Designing a minibinder for an ArsR/SmtB family transcription factor

The target is a metalloregulator ArsR/SmtB family transcription factor from Enterobacterales.

Target sequence: MIENDIFKALADPTRRAIFEKLAVGSMNASALRVGIEISQSAMSQHLAVLRNAGLVREERQGRFVNYQIDPRGLALVARWLAKYRAYWPARVDDLKILLKDMDQ

Starting binder sequence: MSEEEETEREELIERLERAMEILDAAGEYIIRYVEFEEEEEEEEEEDEDEEEDGEGERIIFQRSVRTFIAALGFIIEFLEELAAL

Modelled complex:
């Protein structure tokens, strides 16, 4: 499922931090590395994962590449979650029961 | 283990419930924003001034995205902790 690819891309806390920075505005890779202590090659790999999941897109400005949020990827996840909204309370109730049964 | 662990568990469950509510609300805004933008793009040939009028909505959208991702990240980390038990 395409939604599964998006969840996998956002399961990594570093990629979530990158995505949160892009939510403020478009940035190039060097700007994204400020405050995220990873190598340039690691940043490039993370950005490729986010792009392949449809969460970010590239925008060329001269010889620099800027990255920005692609809101269509997030809307897909949000639509998927909305389909299951009615089942959510029951699943939380099931979890509460399971956790009580695990006591002792 | 112990009263502290039981209290931490209850707090995590309450935070999970709030994160799900936040995820749902922020997600609804994201969906409506994208659907509105798609309708505008189909009619974009005649009216271009929306780009500049959209600054306030873009800021609210950006905030909704951040809120959505934070809630999602909490839920993912919650499930990872649960799986470690």
């Amino acid at each position: 499922m395409i939604e599964n690819d998006i969840f996998k891309a956002l399961a990594d806390p570093t990629r979530r931090a990158i995505f949160e920075k892009l939510a403020v505005g478009s940035m190039n890779a060097s700007a994204l590395r400020v405050g995220i202590e990873i190598s340039q090659s690691a940043m490039s790999q993370h950005l490729a994962v986010l792009r392949n999941a449809g969460l970010v897109r590239e925008e060329r400005q001269g010889r620099f590449v800027n990255y920005q949020i692609d809101p269509r990827g997030l809307a897909l996840v949000a639509r998927w979650l909305a389909k299951y909204r009615a089942y959510w309370p029951a699943r939380v109730d099931d979890l509460k029961i399971l956790l009580k049964d695990m006591d002792q | 283990m112990s009263e502290e662990e039981e209290t931490e568990r209850e707090e995590l469950i309450e935070r999970l419930e709030r994160a799900m509510e936040i995820l749902d609300a922020a997600g609804e805004y994201i969906i409506r924003y994208v659907e509105f933008e798609e309708e505008e793009e189909e009619e974009e040939e005649e009216d271009e001034d929306e780009e500049e009028d959209g600054e306030g909505e873009r800021i609210i959208f950006q905030r909704s995205v951040r809120t959505f991702i934070a809630a999602l990240g909490f839920i993912i980390e919650f499930l990872e902790e649960l799986a470690a038990l």

All structures and outcomes here are computed predictions, and none has been measured.

1. What happens when the starting binder takes the mutation Glu17 to Leu? Result: It is predicted to be tolerated, and the starting design remains the running best. Glu17, in helix 1, rests against target Val92 and forms a salt bridge with target Lys96. Leucine keeps only the Val92 contact, so the bridge appears dispensable.

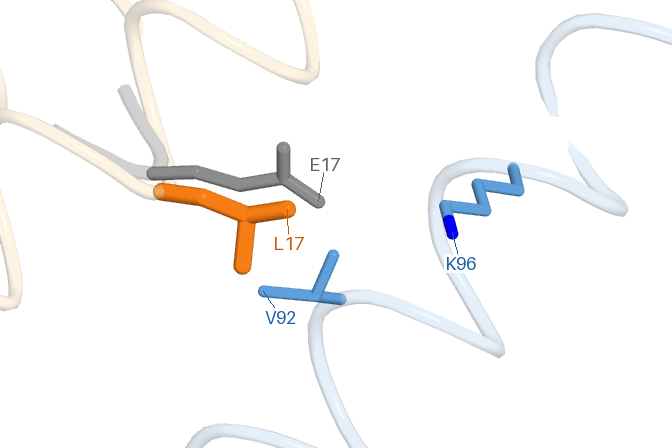
Glu17 to Leu, with the old side chain gray, the new one orange, and target Val92 and Lys96 blue. Only one of the repeated predictions is pictured each time, with dashes for its possible hydrogen bonds; the text goes by what most predictions agree on, which may be fewer bonds.

2. How does the binder fare with Arg9 to Gln, Ile30 to Leu, Val34 to Met and Ile69 to Val? Result: The set is predicted to be harmful and is dropped. Arg9 pairs with target Asp103, Ile30 and Val34 meet target Ala75, and binder Ile69 lies against target Leu10, Arg16, Phe19 and Glu20. The mutations remove a charge and reshape nonpolar side chains, but the new complex cannot be modelled reliably, leaving the cause open.

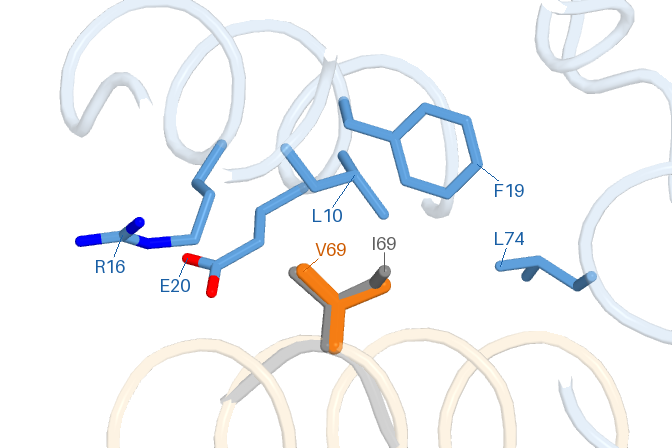
Binder Ile69 to Val, with target Leu10, Arg16, Phe19 and Glu20.

3. What does Asp24 to Tyr do in the binder's helix 1? Result: It is expected to enhance affinity, and this design becomes the running best. Aspartate contacts only target Arg85, forming a salt bridge. Tyrosine spreads across target Leu81, Ala82, Arg85 and Trp88, with hydrogen bonds to Trp88 and the Leu81 backbone. A broad ring with a polar tip seems to suit this site better than a small charged group.

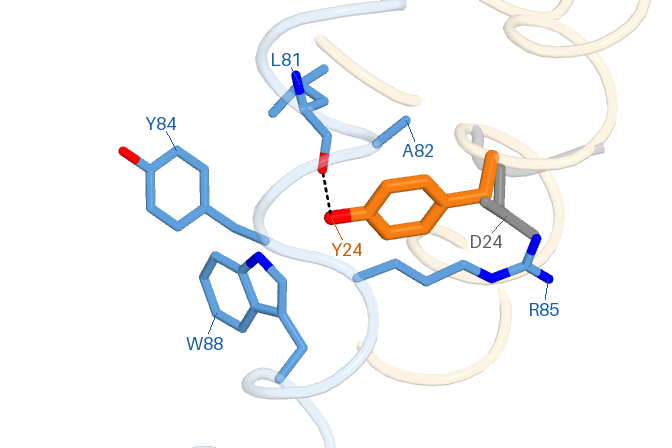
Asp24 to Tyr, with target Leu81, Ala82, Arg85 and Trp88.

4. What follows from Ile31 to Gln, Val34 to Thr and Arg66 to Val in the binder? Result: The combination is predicted to be damaging and is not kept. Gln31 still meets target Ala78 and Arg79, but Thr34 loses target Pro71, and Val66 only grazes target Ala23, where arginine rested. Greater polarity in helix 1 and shorter reach in helix 2 could both contribute.

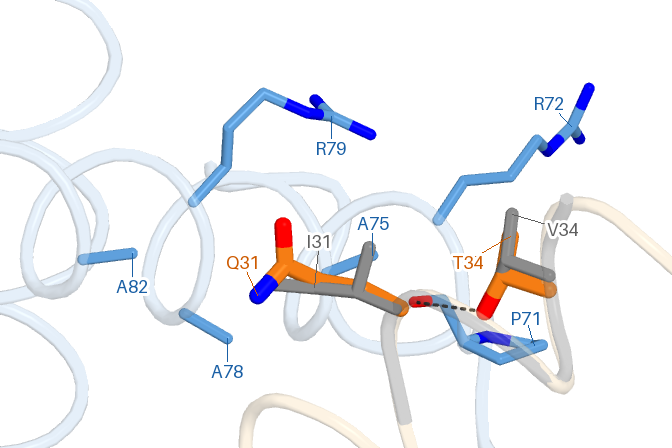
Ile31 to Gln and Val34 to Thr, with target Pro71, Ala75, Ala78 and Arg79.

5. Suppose the binder takes Glu17 to Gln, Arg66 to Tyr and Phe68 to Leu? Result: These are expected to reduce affinity greatly, so the running best stands. No dependable binding arrangement emerges. Phe68 had covered the nonpolar target patch of Leu74, Val77, Ala78 and Leu81, which a smaller leucine might fill poorly, though its effect is not isolated.

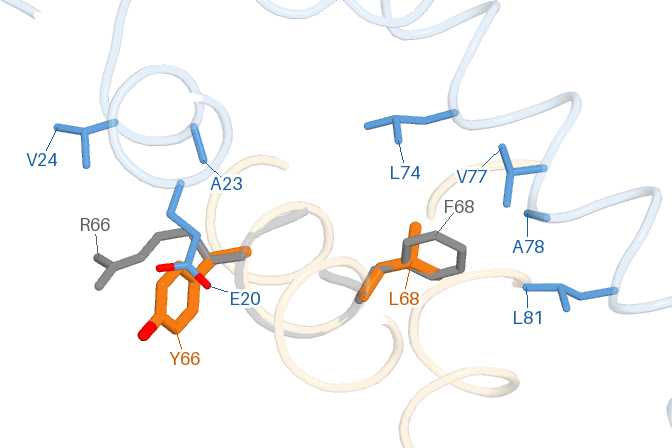
Phe68 to Leu and Arg66 to Tyr, with target Ala23, Leu74, Val77, Ala78 and Leu81.

6. What comes of binder mutations Arg9 to Glu, Arg66 to Leu and Ala70 to Gly? Result: They are predicted to be harmless, but are not carried forward. Position 9 loses its salt bridge to target Asp103, Leu66 lies against target Glu20 as well as Ala23, and position 70 still just brushes Glu20. Either the bridge matters little or the leucine compensates.

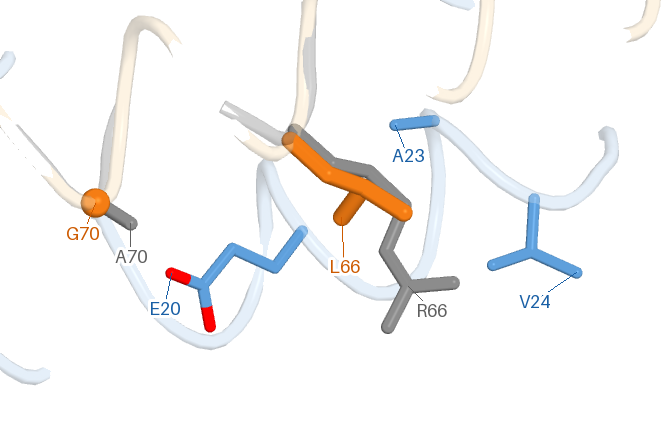
Arg66 to Leu and Ala70 to Gly, with target Glu20, Ala23 and Val24.

7. How does the binder respond to Tyr24 to Ile? Result: The mutation is predicted to be harmful, so Tyr24 stays. Isoleucine touches target Arg85 but gives up the hydrogen bonds and the packing against target Leu81, Ala82 and Trp88. Hydrophobicity alone apparently cannot replace tyrosine's reach and hydroxyl group.

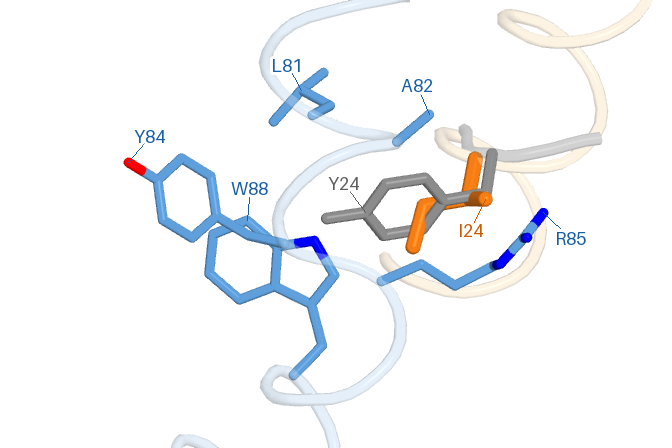
Tyr24 to Ile, with target Leu81, Ala82, Arg85 and Trp88.

8. What about Leu16 to Tyr, Leu23 to Ile, Phe61 to Asp and Leu85 to Asp in the binder? Result: Together they are expected to reduce affinity and are set aside. Tyr16 makes fuller contact with target Val92, and Ile23 retains target Leu81. However, Asp61 loses target Pro71, Asp85 has no stable partner, and binder Tyr24 loses its hydrogen bond to target Trp88. Replacing a ring with a charge beside proline plausibly contributes.

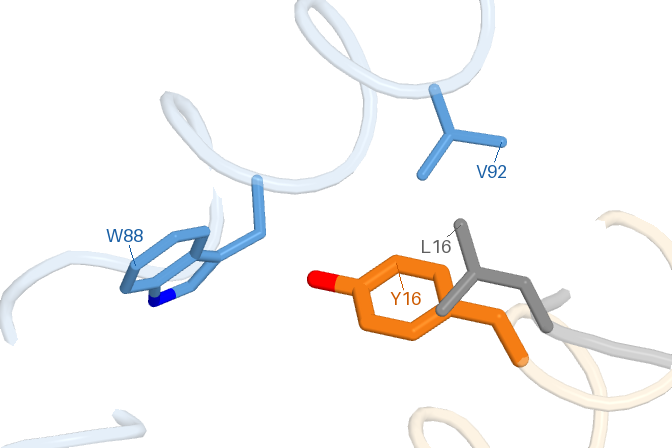
Leu16 to Tyr, with target Trp88 and Val92.

9. What is the effect of binder mutations Arg9 to Ala, Val65 to Ala and Ala70 to Arg? Result: The set is predicted to be advantageous and joins the running best. Arg70, in helix 2, packs and forms a salt bridge with target Glu20, which alanine hardly reached. This may outweigh the loss of Arg9's bridge to target Asp103 and Val65's packing against target Phe19, Ala23 and Leu74, although no mutation is tested alone.

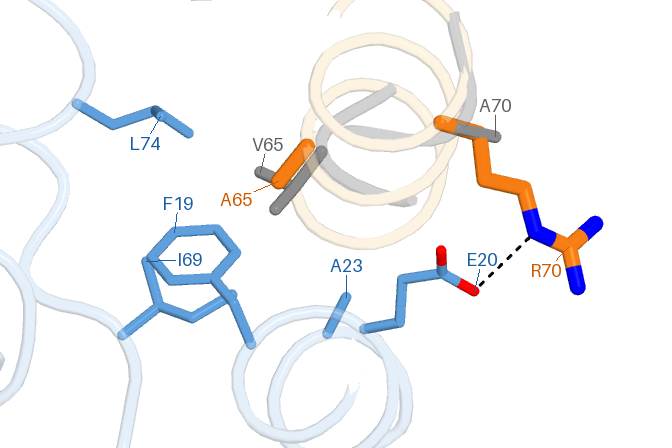
Val65 to Ala and Ala70 to Arg, with target Phe19, Glu20, Ala23 and Leu74.

10. How do Glu10 to Leu, Glu37 to Leu, Glu38 to Asp and Gln62 to Asn affect the binder? Result: They are predicted to be helpful, and all enter the running best. Glutamates without steady contacts become leucines that reach target Leu99 (from position 10) and target Pro71 (from position 37). Asp38 gains a salt bridge with target Arg72, while Asn62 keeps target Ala23. Added nonpolar coverage and charge pairing may share the credit.

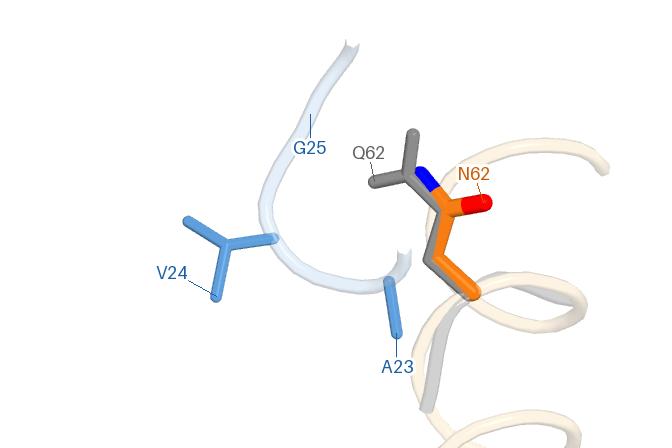
Gln62 to Asn, with target Ala23, Val24 and Gly25.

11. What if the binder carries Met1 to Phe, Glu17 to Gly, Val34 to Ile and Leu37 to Phe? Result: This is predicted to be damaging, and the running best is unchanged. Ile34 keeps valine's contacts, but Phe1 loses target Leu99 and Phe37 loses target Pro71. Gly17 gives up the bridge to target Lys96 and most contact with target Val92, and glycine may also loosen the helix.

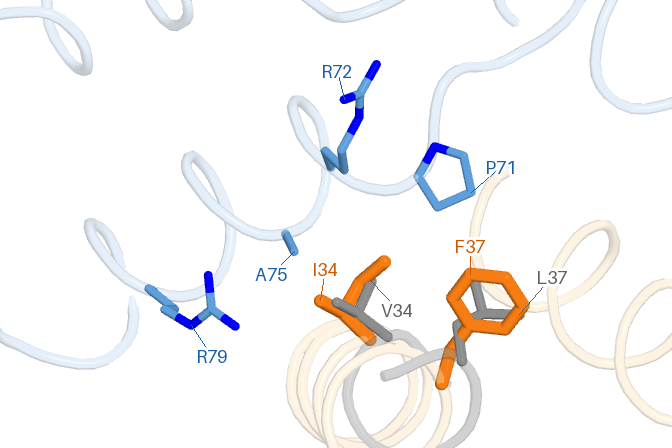
Val34 to Ile and Leu37 to Phe, with target Pro71, Arg72 and Ala75.

12. Where do Ile31 to Tyr, Tyr33 to Thr and Glu80 to Asp leave the binder? Result: They are expected to reduce affinity sharply and are discarded. Tyr31 retains target Ala78 and Arg79, Thr33 loses target Pro71, and Asp80 loses a faint contact with target Ala11. Binder Phe61 also leaves target Ile69 and Leu74. Poorer packing around Pro71 may contribute, but the contacts do not fully explain so large a drop.

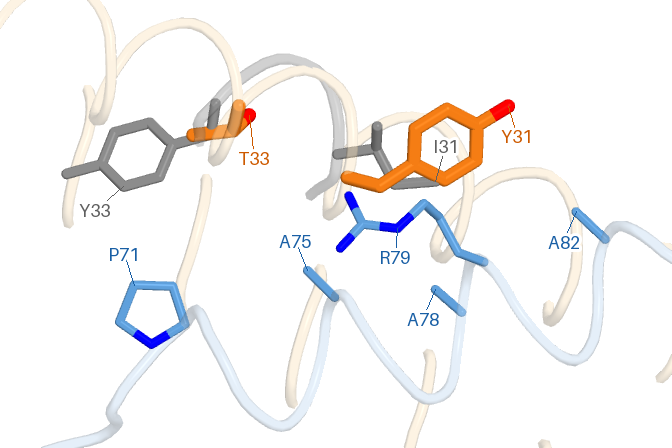
Ile31 to Tyr and Tyr33 to Thr, with target Pro71, Ala78 and Arg79.

13. What do binder mutations Ile30 to Arg, Ile31 to Val, Arg70 to Lys and Gly73 to Asn bring? Result: The set is predicted to be very harmful and is not adopted. The binder cannot be placed with confidence, so any explanation is tentative. Arg30 puts a charge where isoleucine met nonpolar target Leu74 and Ala75, and Asn73 adds bulk near target Arg16. The other mutations could disturb contacts with target Ala78, Arg79 and Glu20.

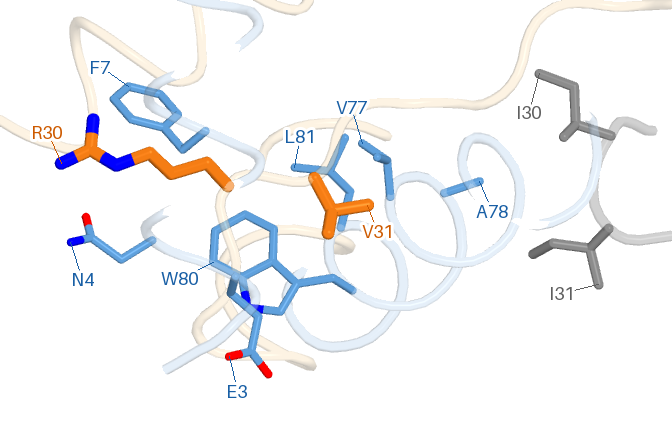
Ile31 to Val and Ile30 to Arg, overlaid on the earlier design's pose, with target Phe7, Val77, Ala78 and Leu81.

14. How does a binder with Leu16 to Glu, Glu41 to Lys, Phe68 to Trp and Ile69 to His compare? Result: These mutations are predicted to be severely damaging and are dropped. Their contacts are too uncertain to read. Lys41 reverses a charge that paired with target Arg72, and Glu16 adds one near target Val92 and Leu95. In helix 2, bulkier Trp68 and more polar His69 may fit poorly against target Leu74 and Phe19, respectively.

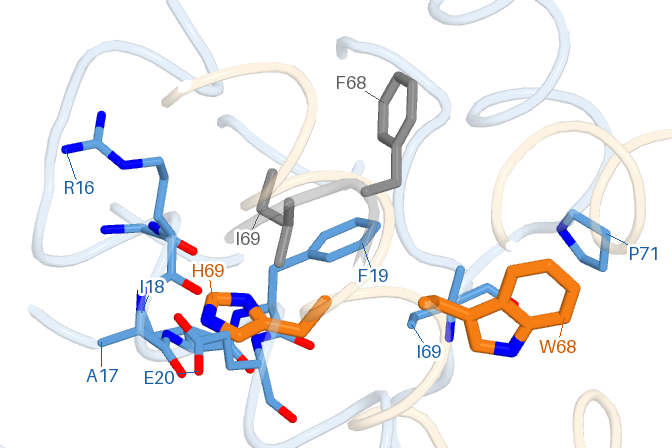
Binder Phe68 to Trp and Ile69 to His, overlaid on the earlier design's pose, with target Arg16, Phe19, Glu20 and Pro71.

15. What does Leu72 to Tyr do in the binder's helix 2? Result: It is predicted to be tolerated, and the running best keeps leucine. Tyrosine preserves the contact with target Leu10 and adds packing and a backbone hydrogen bond at target Phe7. The contacts do not show why these additions bring no clear gain.

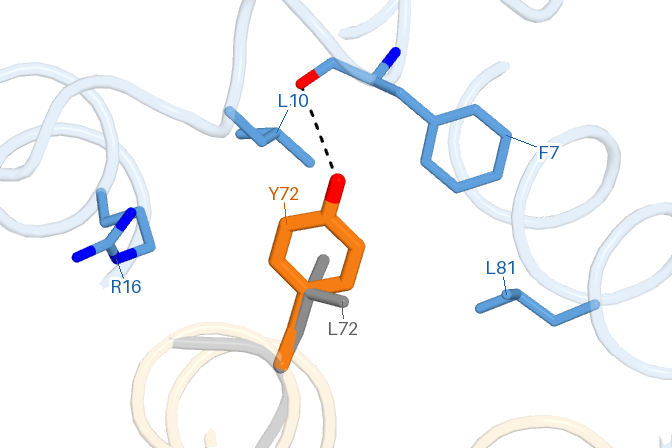
Leu72 to Tyr, with target Phe7 and Leu10.

16. What happens with Leu10 to Val, Ile30 to Thr and Arg66 to Lys in the binder? Result: The mutations are expected to reduce affinity and are not kept. Val10 no longer reaches target Leu99, which binder Met1 also loses, and Lys66 only skims target Ala23. Thr30 retains target Leu74 and Ala75 but is more polar. Thinner nonpolar packing is a plausible shared cause.

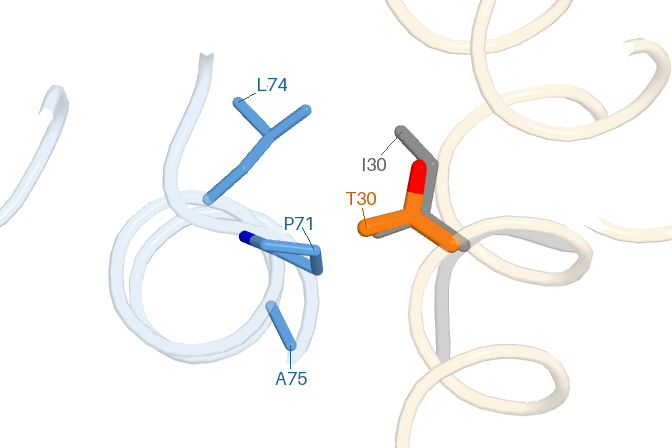
Ile30 to Thr, with target Pro71, Leu74 and Ala75.

Design 10 is the best overall, with a confidently modelled interface and a large predicted advantage over the start. It combines Arg9 to Ala, Glu10 to Leu, Asp24 to Tyr, Glu37 to Leu, Glu38 to Asp, Gln62 to Asn, Val65 to Ala and Ala70 to Arg.

Final binder sequence: MSEEEETEALELIERLERAMEILYAAGEYIIRYVEFLDEEEEEEEEDEDEEEDGEGERIIFNRSARTFIRALGFIIEFLEELAAL

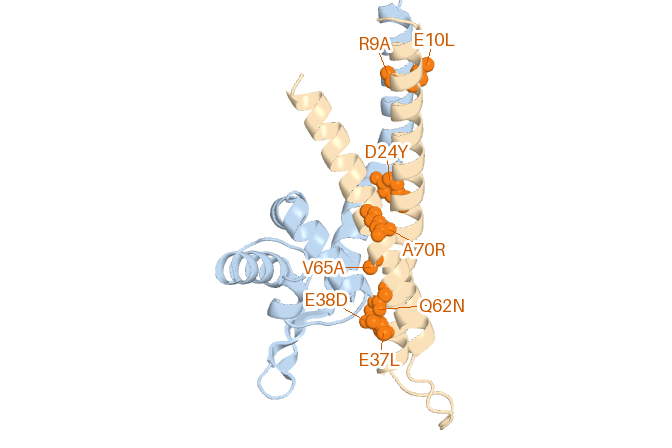
The final complex, with the target pale blue, the binder pale orange, and side chains that differ from the start as orange spheres.

Against this target, the predictions favor broad nonpolar packing from both binder helices. The clearest preference is for binder Tyr24, which both packs and hydrogen bonds at target Leu81 and Trp88. Evidence from grouped mutations supports binder Leu10 against target Leu99, binder Ile30 and Ile31 along the target helix from Leu74 to Arg79, and binder Tyr33, Val34, Leu37 and Phe61 around target Pro71. It also supports keeping binder Phe68 and Ile69 on the patches around target Leu74 and Phe19.

The favored designs pair binder Arg70 with target Glu20, and binder Asp38 and Glu41 with target Arg72. Salt bridges from binder positions 9 and 17 appear optional, and position 72 accepts leucine or tyrosine. The predictions argue against aspartate or isoleucine at binder position 24 and, less directly, against making the main packing positions polar or charged, or assuming that a larger side chain will fit them better.